Mutating a minibinder against an Actinobaculum suis DUF2505 protein

The starting design is an 86-residue helical minibinder that sits with its second, third and fourth helices against the target, a DUF2505 domain-containing protein from Actinobaculum suis. All structures and effects on binding here are computed, not measured.

Target sequence: MQISHTYTVEAEPAAVLDALLSTELNTARMEKFSISDYEFNTDGAQATLDITVAADRLPKTVGKLLRSGAQATLTMRREDDVVHLEVSTKVPVKVELTLRVAPQVDGTTSAVQATGEVSVNMPLIGSKIEDAVSQRAARALESDAALIAKVAASK

Starting binder: GIKEKLVNAFYKLKDGKDLSKEEKEKAAINFLYYGLKLEKEGEFDDDVDRLLDKFIPELKKFVKENGIKYSKFQNIALLQWIAMKN

Predicted starting complex, target first:
Amino acid sequence: MQISHTYTVEAEPAAVLDALLSTELNTARMEKFSISDYEFNTDGAQATLDITVAADRLPKTVGKLLRSGAQATLTMRREDDVVHLEVSTKVPVKVELTLRVAPQVDGTTSAVQATGEVSVNMPLIGSKIEDAVSQRAARALESDAALIAKVAASK
Amino acid sequence: GIKEKLVNAFYKLKDGKDLSKEEKEKAAINFLYYGLKLEKEGEFDDDVDRLLDKFIPELKKFVKENGIKYSKFQNIALLQWIAMKN
Repeated sequence: MQISHTYTVEAEPAAVLDALLSTELNTARMEKFSISDYEFNTDGAQATLDITVAADRLPKTVGKLLRSGAQATLTMRREDDVVHLEVSTKVPVKVELTLRVAPQVDGTTSAVQATGEVSVNMPLIGSKIEDAVSQRAARALESDAALIAKVAASK
Repeated sequence: GIKEKLVNAFYKLKDGKDLSKEEKEKAAINFLYYGLKLEKEGEFDDDVDRLLDKFIPELKKFVKENGIKYSKFQNIALLQWIAMKN
């Protein structure tokens, strides 16, 4: 399933790109999702966010099957005005996004174009899962705009 | 209701003598879906919890007997949960 979503951030493009790979933004994301078990590493051009959700934080149906919890890794790589983003899990799901950051006419705000793909290789339910993940990704991108602006302003 | 579907899916996996491997696999997938749906709708009571405890060993037996990875069903349950969470 293809993703295409554009949103505005009240910060200059360079500040938006720096914020996307920053500890400040990624810590704020984890706080927003109430995730306390994570590790974030960045050199400013590449970043990884490793997440664990404990079994007792999962629904009982999931937690009893996943007694070691659920793990995911978000990787980001910056190339000029673009951030390539990938989510990796043990499940047969691939999420790949490209975030292109461009100045708006006033030069003090940015437009972020998120394009990419969600694919789930599972019989019977794959397209339903793809749709749900895509909708959640769109909402996550929309909620990011305010966080990015806040982090950019604090620098 | 959803509890009846959950129970039916359990017995298809456990006692479905005339069911194929694929039909039993689908029953296990449906059981996980109905368990999650009951939890989302606030209908996950002690009877459902006890049935889930009985389901786990039956699922482990099924995957071992059929050369299926248990991780397949772990993944399915997690993805079903993600799809239900708004």

The binder's Leu32, Leu36, Glu39 and Gln74 line the target's Pro59 to Leu66 stretch, while its Asp49 and Asp53 form salt bridges with target Lys64. Binder Leu79 meets a hydrophobic patch of target Val91, Val93, Met122 and Ile129. Each design mutates the running best, initially this binder.

Would you expect L36I/L78A to loosen the binder's hold?

Result: No, the predicted hold is about the same, so the start stays. Binder Ile36 keeps target Thr61 and Val62 but loses Pro59. Binder Ala78 gives up leucine's packing against target Val62 and Ala70, suggesting that this bulk is dispensable here.

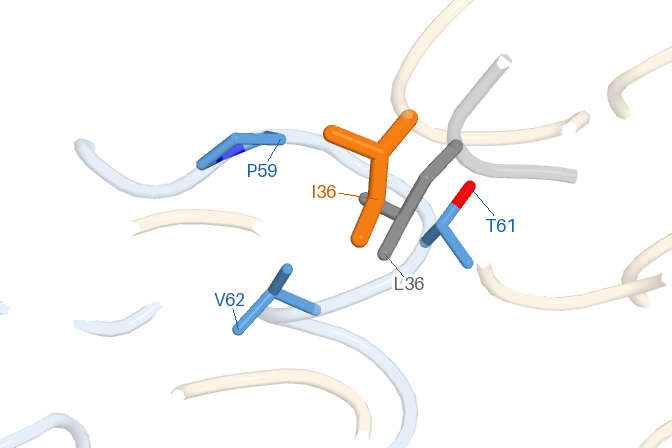
L36I beside target Pro59, Thr61 and Val62, with the old side chain gray, the new one orange and target residues blue. These views use one predicted model apiece and draw its polar contacts as dashes; the text counts only contacts that most of the models share.

Is L32T/E39V/N86G predicted to be stronger or weaker than the running best?

Result: Neither, and it is set aside. Binder Thr32 loses target Leu65, and the other mutations remove hydrogen bonds to the target's Lys60 backbone and Arg139. A new salt bridge from binder Asp49 to target Lys60 may compensate.

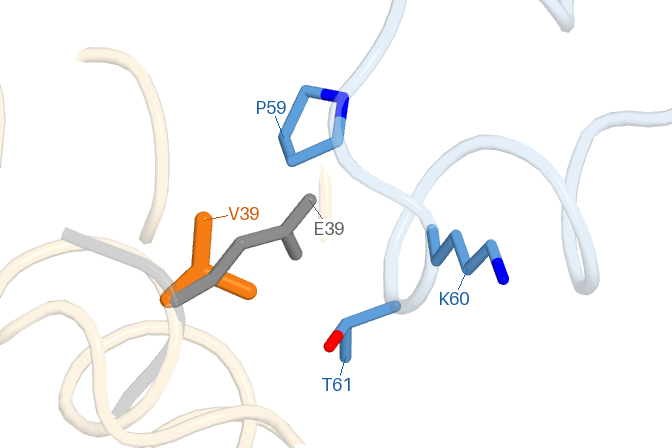
E39V beside target Pro59, Lys60 and Thr61.

Rank L32Y/F73W/L79W against the running best: which should bind more strongly?

Result: The running best is predicted to. Binder positions 32 and 73 keep their contacts, while Trp79 trades target Met122 for Val133. Tryptophan may be too bulky for that patch, though its effect is not isolated.

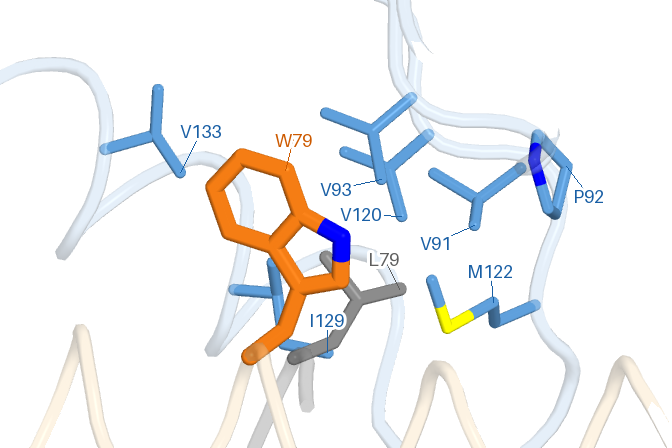
L79W among target Val91, Val93, Met122, Ile129 and Val133.

Would you expect I76V/N86Y to weaken the grip?

Result: No, the modelled grip is comparable, and neither mutation is kept. The smaller binder Val76 still reaches target Met122. The binder's tail loses backbone hydrogen bonds to target Arg136 and Arg139, which suggests they contribute little.

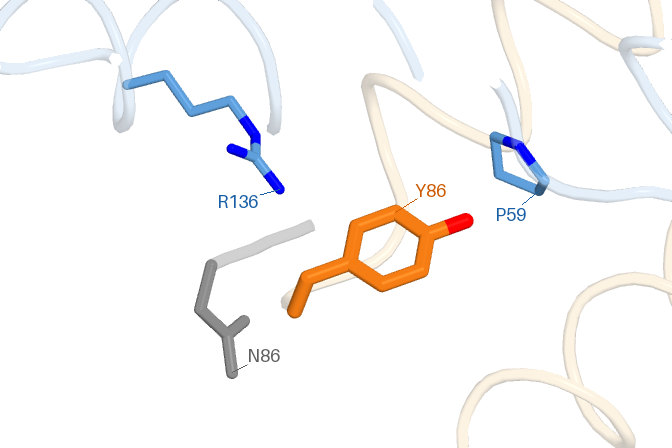
N86Y near target Pro59 and Arg136, with the old binder laid onto the new pose.

Is I56Y/K85Q a stronger or weaker binder in the model?

Result: Neither, so the start remains. Binder Tyr56 holds on to target Lys64 and Leu65 and adds a hydrogen bond to the Thr61 backbone. Binder Gln85 removes a positive charge beside target Arg136. Both look chemically helpful, so the contacts do not explain the tie.

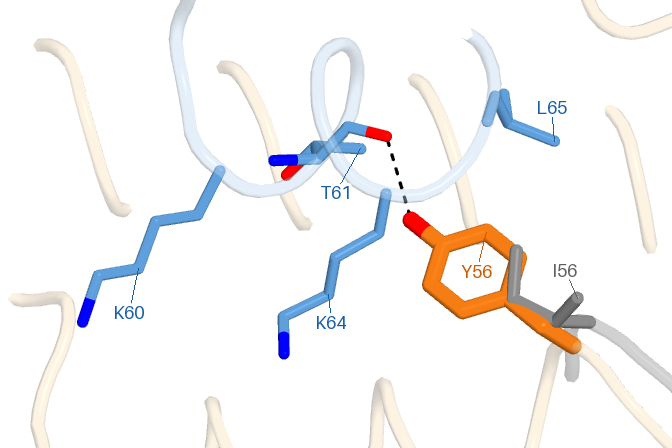
I56Y beside target Lys60, Thr61, Lys64 and Leu65.

Which should bind more strongly, E39L/Y70F/I82Y or the running best?

Result: The running best has the stronger predicted binding. Binder Leu39 still lies against target Pro59 and Lys60 but cannot make glutamate's hydrogen bond. Binder Phe70 settles against target Leu65, while Tyr82 finds no lasting partner. The E39V design lost the same bond and tied, so bulk at binder position 82 is also a suspect.

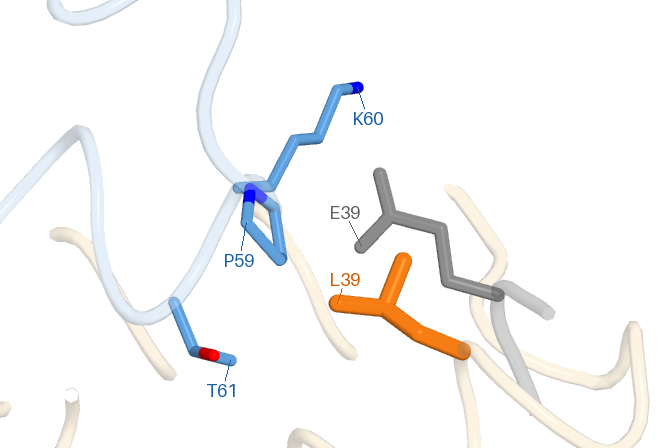
E39L beside target Pro59, Lys60 and Thr61.

Would you expect L36I/Q80R/W81R to loosen the hold?

Result: No, the computed hold is similar, and the start stays. Binder Arg80 makes no stable contact. Binder Arg81 keeps target Pro59, loses Leu58 and approaches the like-charged Arg136. The tie suggests the large tryptophan ring is not essential.

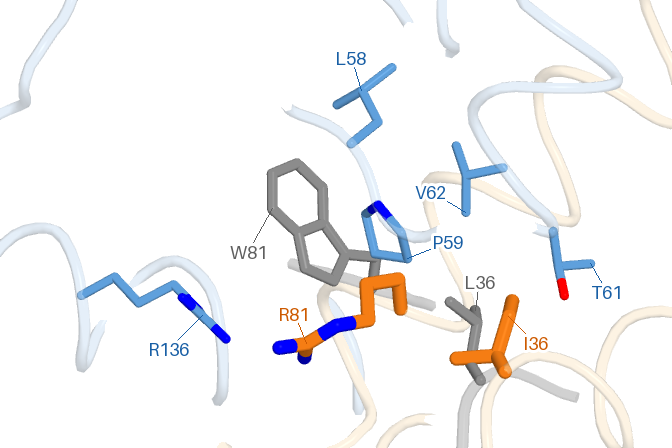
L36I and W81R with target Leu58, Pro59, Thr61, Val62 and Arg136.

Is Q74K/I82W/A83V predicted to be stronger or weaker than the running best?

Result: Weaker, so it is dropped. Binder Trp82 and Val83 add packing around target Ala132. However, binder Lys74 loses glutamine's hydrogen bond to the target Leu65 backbone, and binder Lys85 loses its bond to target Arg136. Extra hydrophobic contact apparently does not cover the cost.

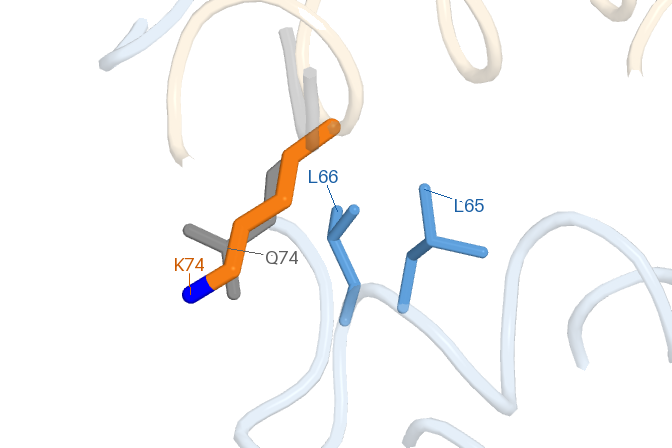
Q74K beside target Leu65 and Leu66.

Rank K72Y/N75Y against the running best: which should bind more strongly?

Result: The variant is predicted to be stronger and becomes the running best. Binder Lys72 had no regular partner, but tyrosine reaches target Met122 and Pro123. Binder Tyr75 keeps target Val91 and Pro92 and adds Lys90 and Met122. Aromatic rings sit well against proline and methionine, a plausible source of the gain. Binder Glu39 also picks up hydrogen bonds to target Thr61.

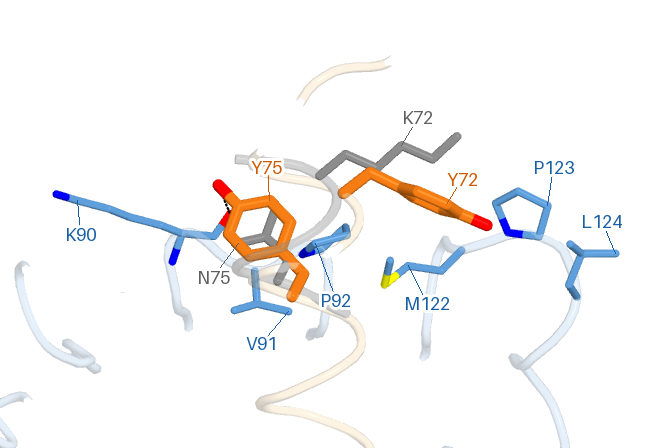
N75Y and K72Y with target Lys90, Val91, Pro92, Met122 and Pro123.

Would you expect K26M/W81H/I82V to loosen this binder's hold?

Result: No, the predicted hold tightens, and all three carry forward. Binder Met26 reaches target Leu124, a hydrophobic contact that lysine did not make. Binder His81 keeps target Pro59 and Val62 while losing Leu58, and binder Val82 remains peripheral. The methionine may help, but the credit cannot be divided.

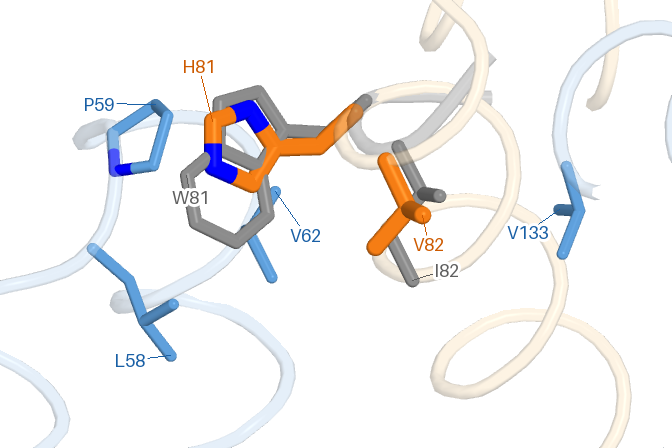
W81H and I82V with target Leu58, Pro59, Val62 and Val133.

Is E39G/Q74F a stronger or weaker binder in the model?

Result: Far weaker by prediction, and it is discarded. Binder Gly39 abandons target Pro59, Lys60 and Thr61, hydrogen bonds included, and glycine may also destabilize the helix. Binder Phe74 adds target Val62 but loses the bond to the Leu65 backbone. Binder Tyr70 takes up a bond there without rescuing the design.

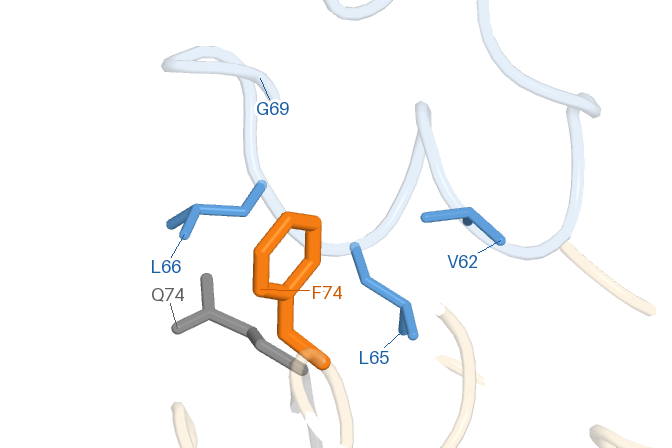
Q74F beside target Val62, Leu65, Leu66 and Gly69.

Which should bind more strongly, E25I or the running best?

Result: The variant is computed to be stronger and takes over as the running best. Both side chains touch target Leu124, but isoleucine offers a nonpolar surface in place of a charge, probably a better match. Binder Ile76 also gains target Ile129. Here the improvement belongs to a single mutation.

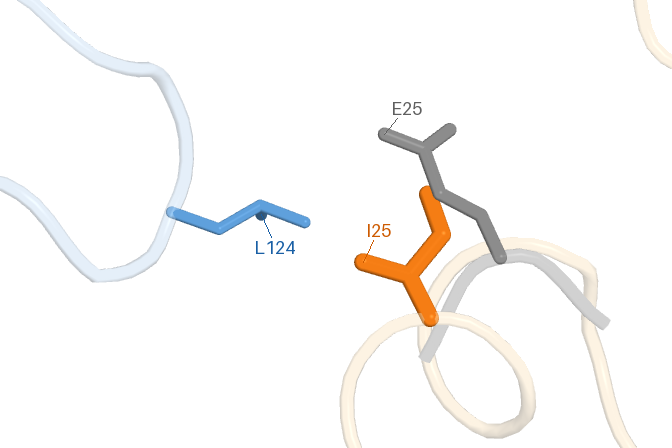
E25I beside target Leu124.

Would you expect F44T/Y75F/L79I to weaken the grip?

Result: Yes, the predicted grip weakens greatly, so the running best stands. Binder Thr44 loses target Lys60, and binder Ile79 loses target Val91, while the ring at position 75 keeps its partners. The salt bridge from binder Asp49 to target Lys64 also goes, along with some helix 2 packing, suggesting a disturbance that spreads.

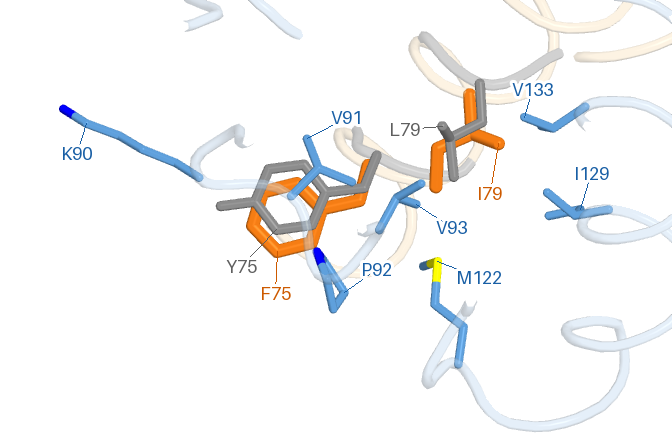
L79I and Y75F with target Val91, Pro92, Val93, Met122 and Ile129.

Is L36I/Y72P predicted to be stronger or weaker than the running best?

Result: Much weaker, and it is not kept. Binder Pro72 only grazes target Met122, whereas tyrosine covered it and Pro123 and hydrogen-bonded to the latter's backbone. Binder Ile36 again loses target Pro59, and binder Glu39 loses its bonds to target Thr61. Since L36I appeared in earlier ties, proline is the likelier cause.

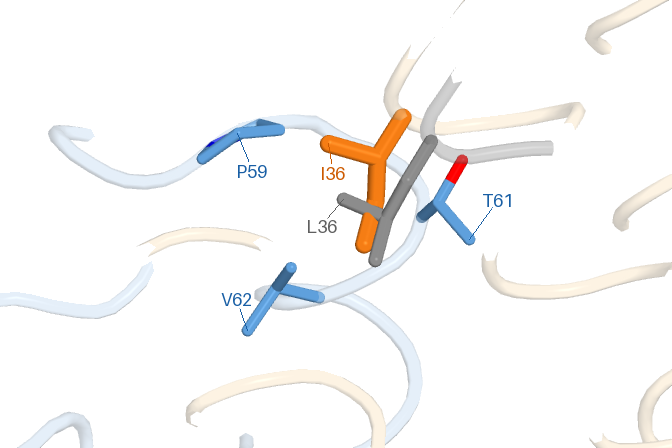
L36I beside target Pro59, Thr61 and Val62.

Rank Y70F against the running best: which should bind more strongly?

Result: Neither; they are predicted to be equivalent, and tyrosine stays. Either ring just brushes target Leu65, so the hydroxyl seems to matter little here.

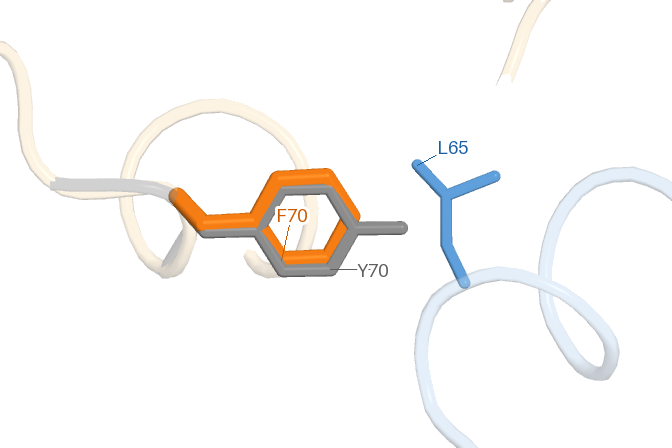
Y70F near target Leu65.

Would you expect I29V/L52K/L79I to loosen the hold?

Result: Yes, the modelled hold loosens, and the mutations are dropped. The shorter binder Val29 scarcely reaches target Ile125. Binder Lys52 gains a hydrogen bond to target Thr61 but loses Lys60 and places a positive charge by Lys64, which may be unfavorable. Binder Ile79 keeps its partners this time, and no one mutation can be blamed.

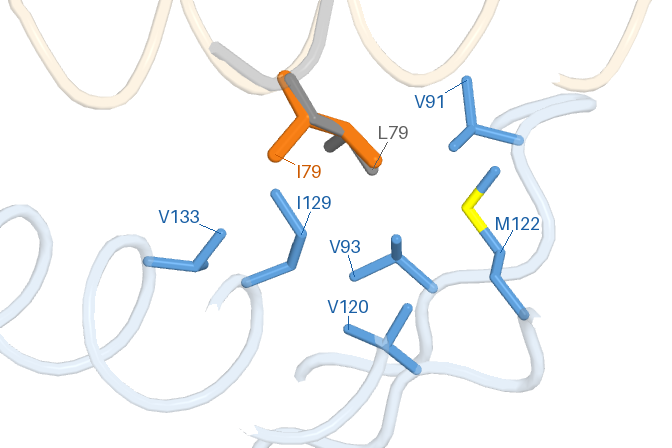
L79I among target Val91, Val93, Met122 and Ile129.

The overall best is E25I/K26M/K72Y/N75Y/W81H/I82V, predicted to bind far more strongly than the start.

Final binder: GIKEKLVNAFYKLKDGKDLSKEEKIMAAINFLYYGLKLEKEGEFDDDVDRLLDKFIPELKKFVKENGIKYSYFQYIALLQHVAMKN

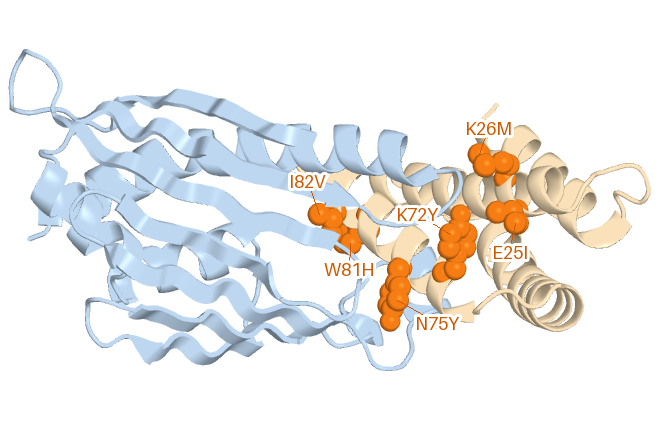
The final complex, with the target pale blue, the binder pale orange and side chains that differ from the start as orange spheres.

The predictions favor nonpolar coverage of the target's loops. That means aromatic residues at binder positions 72 and 75 against target Pro92, Met122 and Pro123, and hydrophobic ones at binder positions 25, 26 and 29 by target Leu124 and Ile125. Only Ile25 shows its benefit in isolation.

Along the target's Pro59 to Leu66 stretch, they favor keeping the binder's Glu39 and Gln74 for hydrogen bonds to the target backbone, its Phe44 and Leu52 for packing, and its Asp49 and Asp53, never mutated here, opposite the lysines. Leucine remains the safest choice at binder position 79. Proline at binder position 72, glycine at 39, lysine at 52 and large aromatics at 74 or 82 look best avoided, though each appears only alongside other mutations.